# A minibinder for a Thermaceae acetyltransferase

The target is an acetyltransferase (GNAT) family protein from Thermaceae, or possibly one domain of it. The site combines a largely hydrophobic helical surface with neighboring loops and a strand, and the binder is a 93-residue minibinder.

Target sequence: MEPLRLTPVDEAGRRLIESWFEDPELARRLSPPDAAWWLLQHGTPGVELWLAWEGGEAVGYVQGEPDEHDPAAFHFAFAVRPDLRGQGYGKRIVRAMLEHPSLAPYRRFVASVEPDNLPSLRSLQALGFAPHSPEPDENGFLALGYARPGP

Starting binder sequence: SEVVRKIKEILRSVNPENEAIRDAIELVKILDEWAKEDPEIARLLEEALYMLEKAVEKAGGSPEEAERLVENAILEFYRKLRKYLRKKLQKPY

All structures and binding effects described here are predictions, not measurements.

At the start, the binder's second helix lays Asp23, Leu27, Ile30 and Trp34 along a patch formed by target Ala35, Ala36, Leu39 and Leu40. Its fourth helix surrounds target Leu40 with Tyr78, Leu81 and Arg82. Its tail, ending in Lys91, Pro92 and Tyr93, follows the target loop around Ser31. Each design is built from the current lead, the best so far, and compared with it.

## The second helix and the tail

Does changing binder aspartate 23 to isoleucine and tyrosine 93 to glutamine enhance binding to the target?

Prediction: No, it greatly reduces binding. In the lead, Asp23 touches target Leu39, and Tyr93 rests against target Ser31, Pro32, Trp37 and Gln63. Glutamine lacks tyrosine's broad ring, but the design cannot be placed reliably, and neither mutation can be blamed alone.

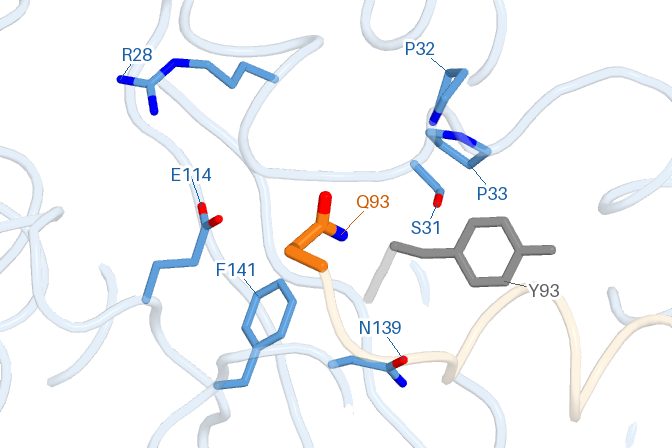
Tyrosine 93 to glutamine on the earlier pose, with the old side chain gray, the new one orange and target residues, including Ser31 and Pro32, blue. Here and below, any dashes link polar atoms that lie close in one sampled model; the description keeps to bonds found in a majority of the models.

Is a design with lysine 91 to methionine and tyrosine 93 to phenylalanine an improvement on the current lead?

Prediction: No, a large step backward. Binder Lys91 donates a hydrogen bond to the backbone of target Ala27, which a methionine side chain cannot do. Phenylalanine keeps the ring at 93 but drops its hydroxyl. Either loss may matter, and the new pose is uncertain.

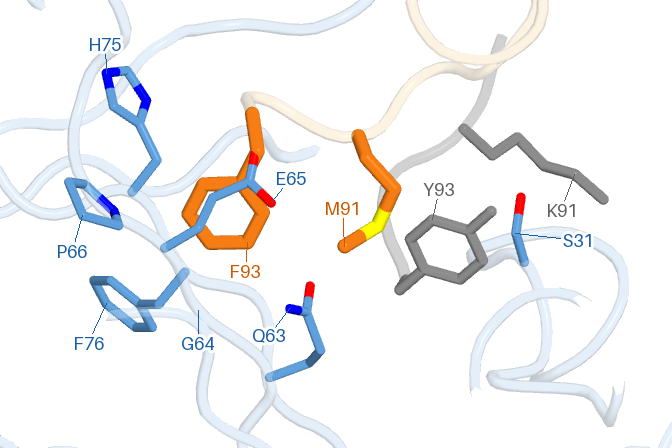
Lysine 91 to methionine and tyrosine 93 to phenylalanine on the earlier pose, near target Ser31, Gln63 and Glu65.

Is binding lower or higher after leucine 27 to proline and tyrosine 93 to arginine?

Prediction: Much lower. Binder Leu27 sits among target Ala36, Leu39 and Leu40. Proline tends to disrupt helices, while arginine replaces the tail's aromatic ring with a flexible, charged group. Both are plausible costs, though no dependable complex emerges.

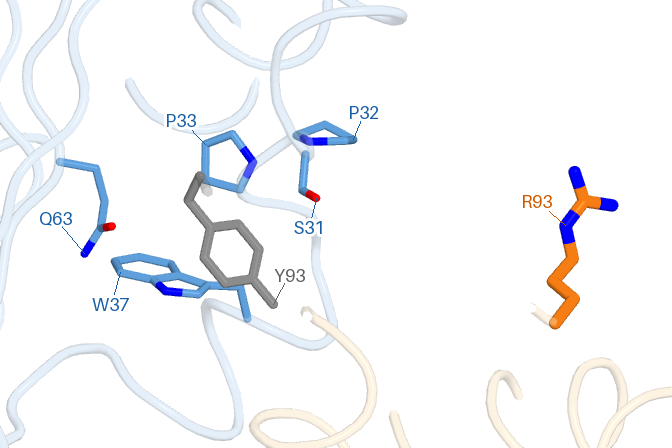
Tyrosine 93 to arginine on the earlier pose, beside target Ser31, Pro32 and Trp37.

Does pairing leucine 27 to glutamine with glutamine 90 to asparagine enhance binding?

Prediction: No, it sharply reduces binding. Glutamine puts a polar amide where binder Leu27 meets a hydrophobic patch. Binder Gln90 only grazes target Asn139 and Phe141, so position 27 is the likelier cause, but the mutations are not separated and the pose is unresolved.

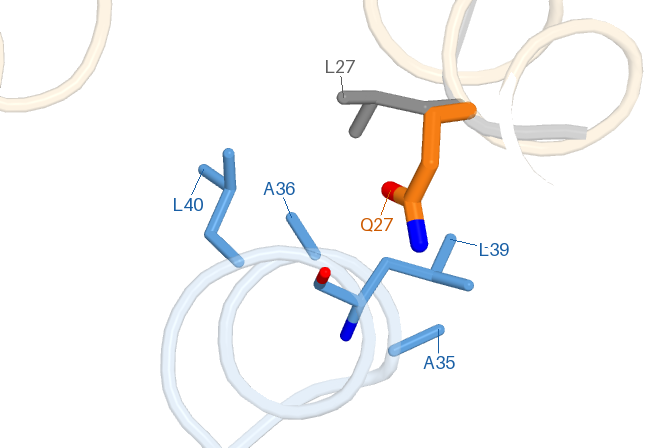
Leucine 27 to glutamine on the earlier pose, facing target Ala36, Leu39 and Leu40.

## The two helices around target Leu39 and Leu40

Does arginine 82 to glutamine, together with glutamine 90 to tyrosine, improve on the current lead?

Prediction: No, it is far worse. The long side chain of binder Arg82 lies against target Leu40. Glutamine shortens it and removes its charge, while tyrosine adds bulk to the tail. Without a trustworthy pose, their shares of the loss are unclear.

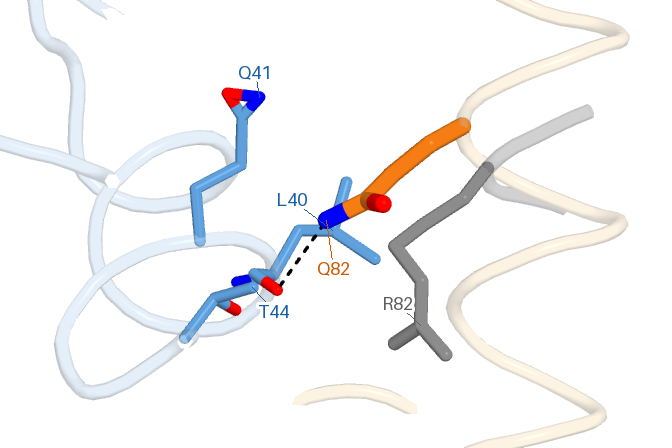
Arginine 82 to glutamine, with target Leu40, Gln41 and Thr44.

Is binding lower or higher after aspartate 23 to serine and leucine 27 to isoleucine?

Prediction: Far lower. Both original binder residues touch target Leu39. Serine has less reach than aspartate, and isoleucine branches closer to the backbone than leucine. The pair may fit the patch poorly, although its placement remains uncertain.

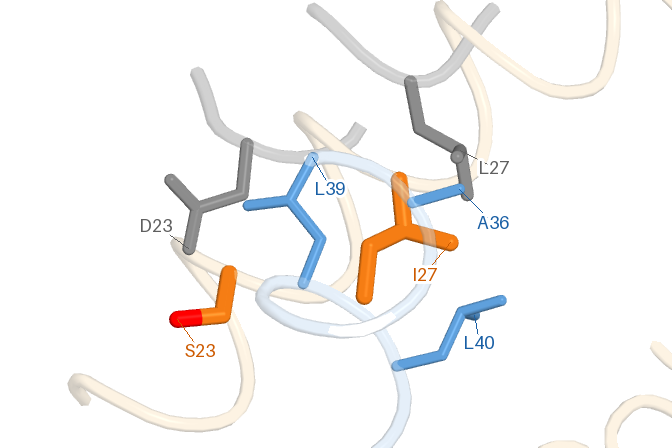
Aspartate 23 to serine and leucine 27 to isoleucine, with target Ala36, Leu39 and Leu40.

Does the leucine 75 to glycine mutation enhance binding?

Prediction: No, it reduces binding. Binder Leu75 has no consistent contact with the target, and the mutant has no reliable pose, so contacts do not explain the result.

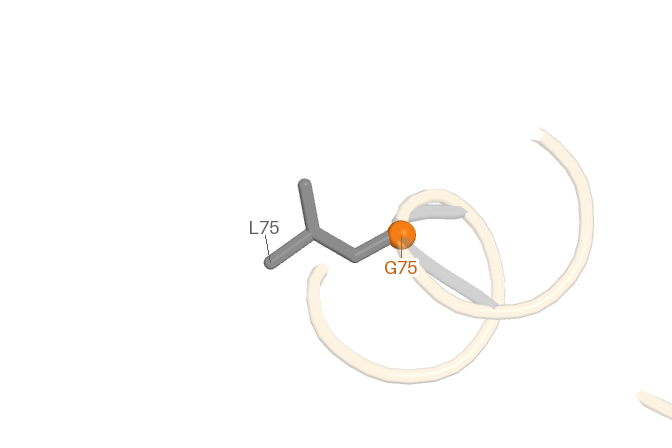
Leucine 75 to glycine on the earlier pose, with no target residue close enough to draw.

Is leucine 27 to valine an improvement on the current lead?

Prediction: No, a major step backward. Valine is still hydrophobic, yet this single mutation leaves the binder without a well-defined position. Filling the space among target Ala36, Leu39 and Leu40 probably takes leucine's length and shape, and leucine also suits a helix better.

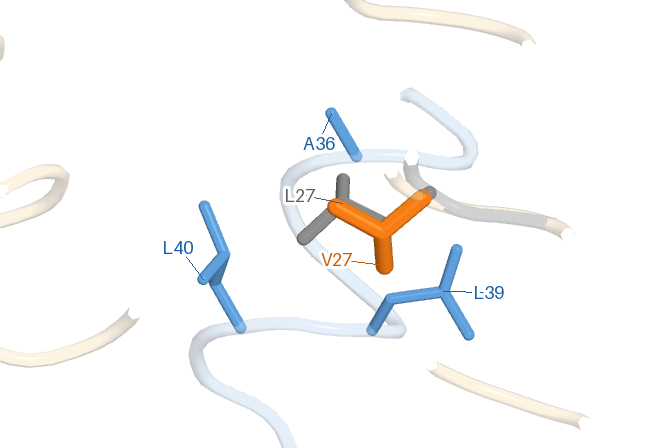
Leucine 27 to valine on the earlier pose, opposite target Ala36, Leu39 and Leu40.

Is binding lower or higher after leucine 81 to glutamine and arginine 82 to serine?

Prediction: Much lower. Binder Leu81 and Arg82 both help cover target Leu40. Making one polar and the other short probably weakens that cover, but there is no credible new pose to confirm it.

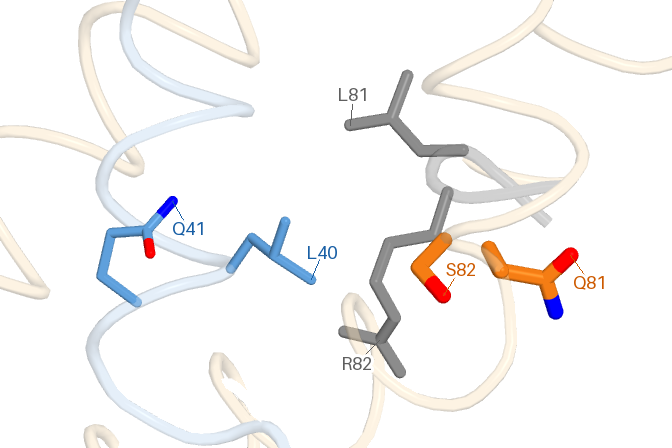
Leucine 81 to glutamine and arginine 82 to serine, with target Leu40 and Gln41.

Does aspartate 23 to leucine enhance binding?

Prediction: No, binding is essentially unaltered. Binder Leu23 meets target His42, whereas aspartate touches target Leu39. Elsewhere, binder Arg79 gains a salt bridge with target Glu68. Leucine seems to trade one contact for another with no net benefit, and the starting design remains the lead.

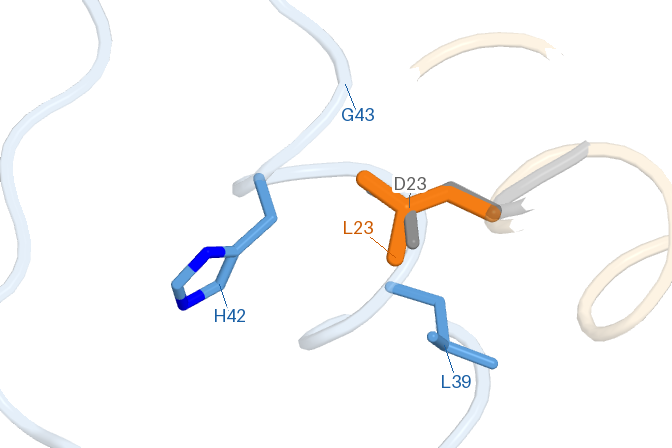
Aspartate 23 to leucine, with the old binder overlaid on the new pose near target Leu39, His42 and Gly43.

## The tail and the helical face

Does combining leucine 75 to glycine with glutamine 90 to glycine improve on the current lead?

Prediction: Yes, it is a large improvement, and both mutations carry forward in the new lead. Binder Gly75 brushes target Pro45, and Gly90 keeps only a faint contact with target Phe141. The larger changes lie elsewhere: binder Arg82 gains a hydrogen bond to target Gln41, Pro92 meets target Ala77, and Tyr93 reaches target Leu40. The tail also loses backbone hydrogen bonds to target Ser31 and Tyr61.

Gly75 alone is unfavorable, so adding Gly90 makes the difference, though it is not tested without Gly75. Glycine allows backbone angles that other residues resist, which may let the tail settle differently.

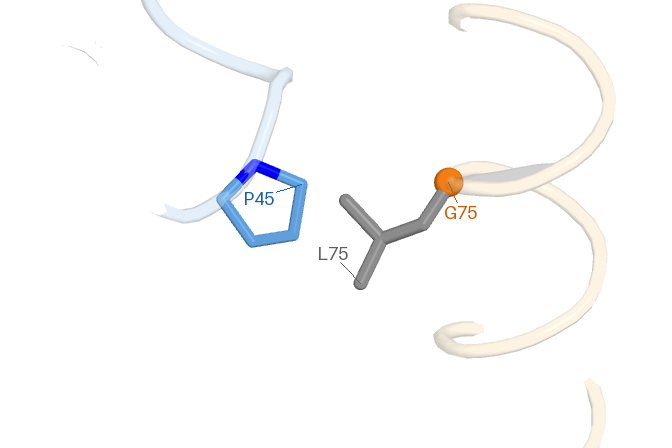
Leucine 75 to glycine, with the old binder overlaid on the new pose near target Pro45.

Is binding lower or higher after tyrosine 78 to phenylalanine and tyrosine 93 to alanine?

Prediction: Far lower. Binder Phe78 preserves the contacts with target Leu40 and Gly43. Ala93 still touches target Trp37 but loses Ser31 and Leu40, and gains elsewhere, including a hydrogen bond from binder Asp23 to target His42, do not compensate. The missing ring at 93 is the likelier cause, though it is not isolated.

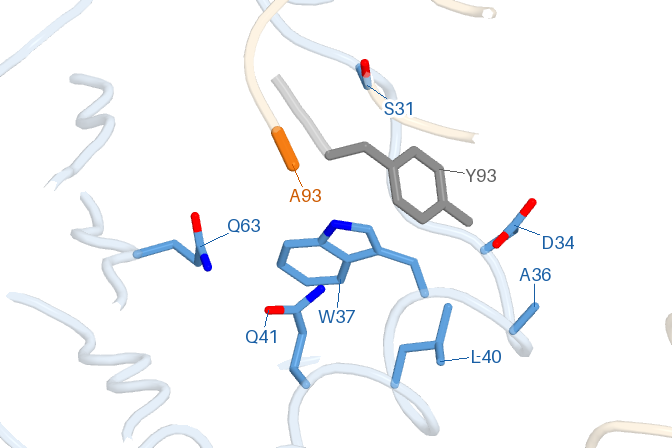
Tyrosine 93 to alanine, among target residues including Ser31, Trp37 and Leu40.

Does leucine 27 to isoleucine, along with glycine 90 to methionine, enhance binding?

Prediction: No, it greatly reduces binding. Isoleucine reshapes the side chain facing target Ala36, Leu39 and Leu40, while methionine adds bulk near target Phe141 and restricts the tail's backbone. Either could be responsible, and the complex cannot be modelled with confidence.

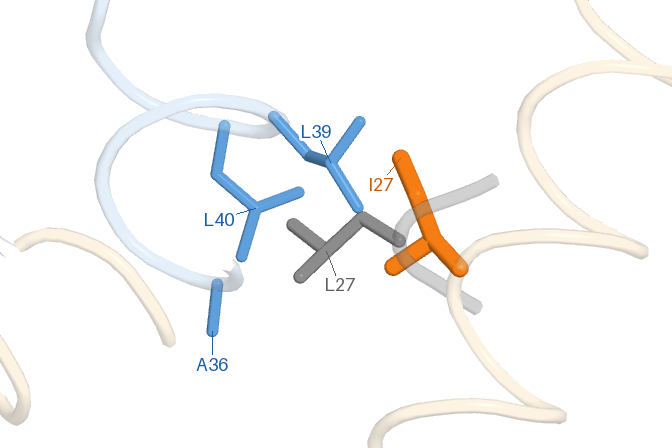
Leucine 27 to isoleucine, with target Ala36, Leu39 and Leu40.

Is a design with isoleucine 30 to phenylalanine and tyrosine 93 to histidine an improvement on the current lead?

Prediction: No, a large step backward. Binder Phe30 keeps target Ala36 and adds Leu39, while His93 keeps target Ser31 and Trp37 but loses Leu40. The pose shifts, separating binder Tyr78 from target Gly43 and binder Arg82 from target Gln41 and Thr44. Extra bulk at 30, a smaller ring at 93, or both may unsettle the fit.

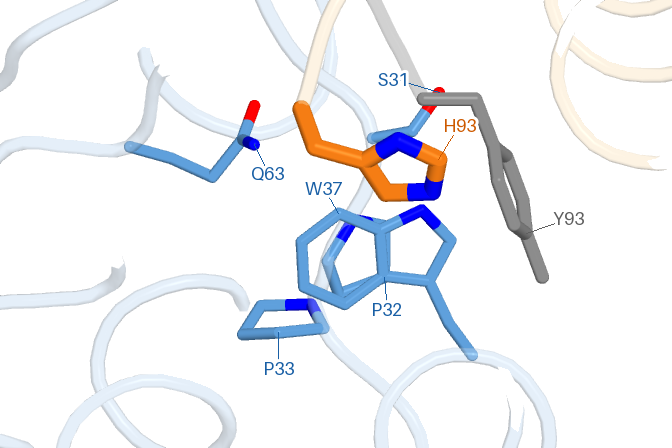
Tyrosine 93 to histidine, with the old binder overlaid on the new pose near target Ser31, Pro32 and Trp37.

## The edges of the interface

Is binding lower or higher after aspartate 23 to isoleucine on its own?

Prediction: Higher, and this design becomes the current lead. Binder Ile23 retains target Leu39 and adds His42 and Gly43. Binder Glu26, Arg79 and Lys91 gain contacts with target Leu39, Glu68 and Phe141, respectively, while Arg82 loses target Gln41 and Thr44, and Pro92 loses target Ala77.

Isoleucine's shape may span this patch better than leucine's, although leucine is tested only on the starting design. The result also suggests that glutamine at 93 is the liability in the earlier design containing Ile23.

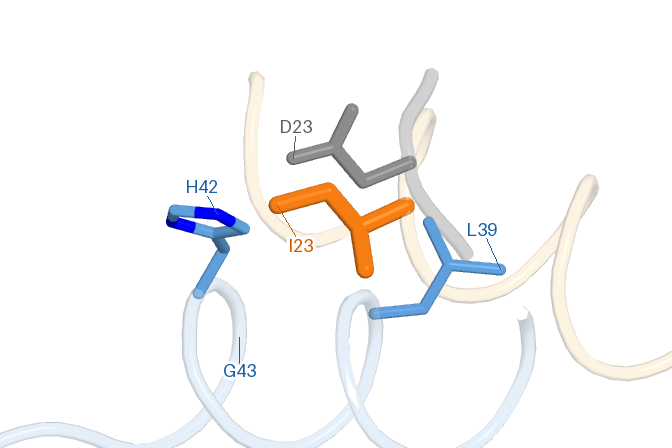
Aspartate 23 to isoleucine, with target Leu39, His42 and Gly43.

Does arginine 79 to tyrosine enhance binding?

Prediction: No, binding is about the same, and the lead keeps arginine. Both binder side chains lie against target Glu68, and tyrosine adds a hydrogen bond to it. That bond may simply offset the loss of a positive charge near the glutamate.

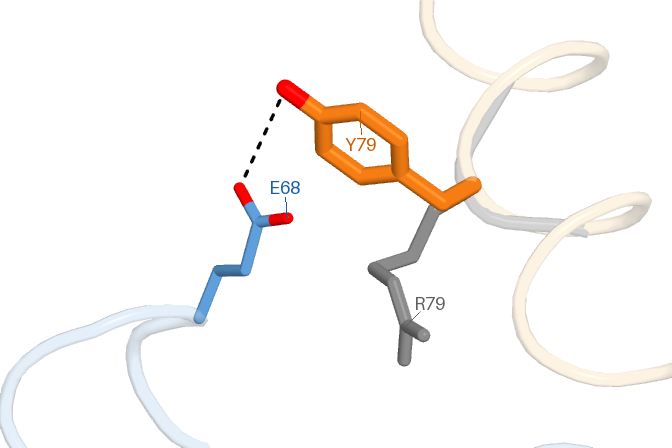
Arginine 79 to tyrosine, beside target Glu68.

Is lysine 91 to valine an improvement on the current lead?

Prediction: No, it is far worse. Binder Val91 still touches target Leu30 and Ser31, but loses target Phe141 and the hydrogen bond to the backbone of target Ala27. Binder Pro92 and Tyr93 lose hydrogen bonds to target Ser31 and Trp37, and Arg79 parts from target Glu68. Lysine's length and terminal amine appear to hold the whole tail in place.

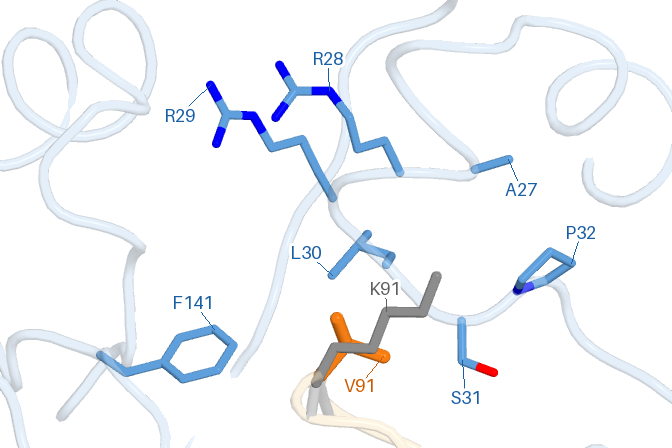
Lysine 91 to valine, with target residues including Ala27, Leu30, Ser31 and Phe141.

## The whole interface

The best design carries aspartate 23 to isoleucine, leucine 75 to glycine and glutamine 90 to glycine. Its interface is modelled with confidence, and it is predicted to bind far better than the start.

Final binder sequence: SEVVRKIKEILRSVNPENEAIRIAIELVKILDEWAKEDPEIARLLEEALYMLEKAVEKAGGSPEEAERLVENAIGEFYRKLRKYLRKKLGKPY

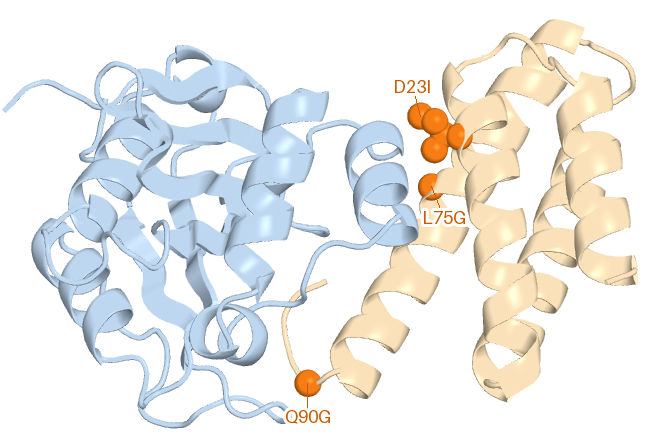
The whole final complex, with the target pale blue, the binder pale orange and the side chains that differ from the start as orange spheres.

What does this target want from a binder?

The predictions favor a closely fitted hydrophobic face over target Ala36, Leu39 and Leu40. Binder Leu27 is central, with Ile30 and Trp34 covering target Ala36, and Tyr78, Leu81 and Arg82 surrounding target Leu40. Isoleucine at 23 extends that face to target His42 and Gly43, while position 79 accepts arginine or tyrosine.

In the tail, they favor a long hydrogen-bond donor, lysine, at 91, and glycine at 90 in combination with Gly75 on the fourth helix. Tyrosine at 93, against target Trp37 and Leu40, also appears preferred, though every replacement there comes with another mutation. The predictions argue against shortening Leu27 or Lys91 and, less directly, against replacing Tyr93, adding bulk at 30 or 90, or putting small or polar side chains in place of the hydrophobic cover on target Leu40.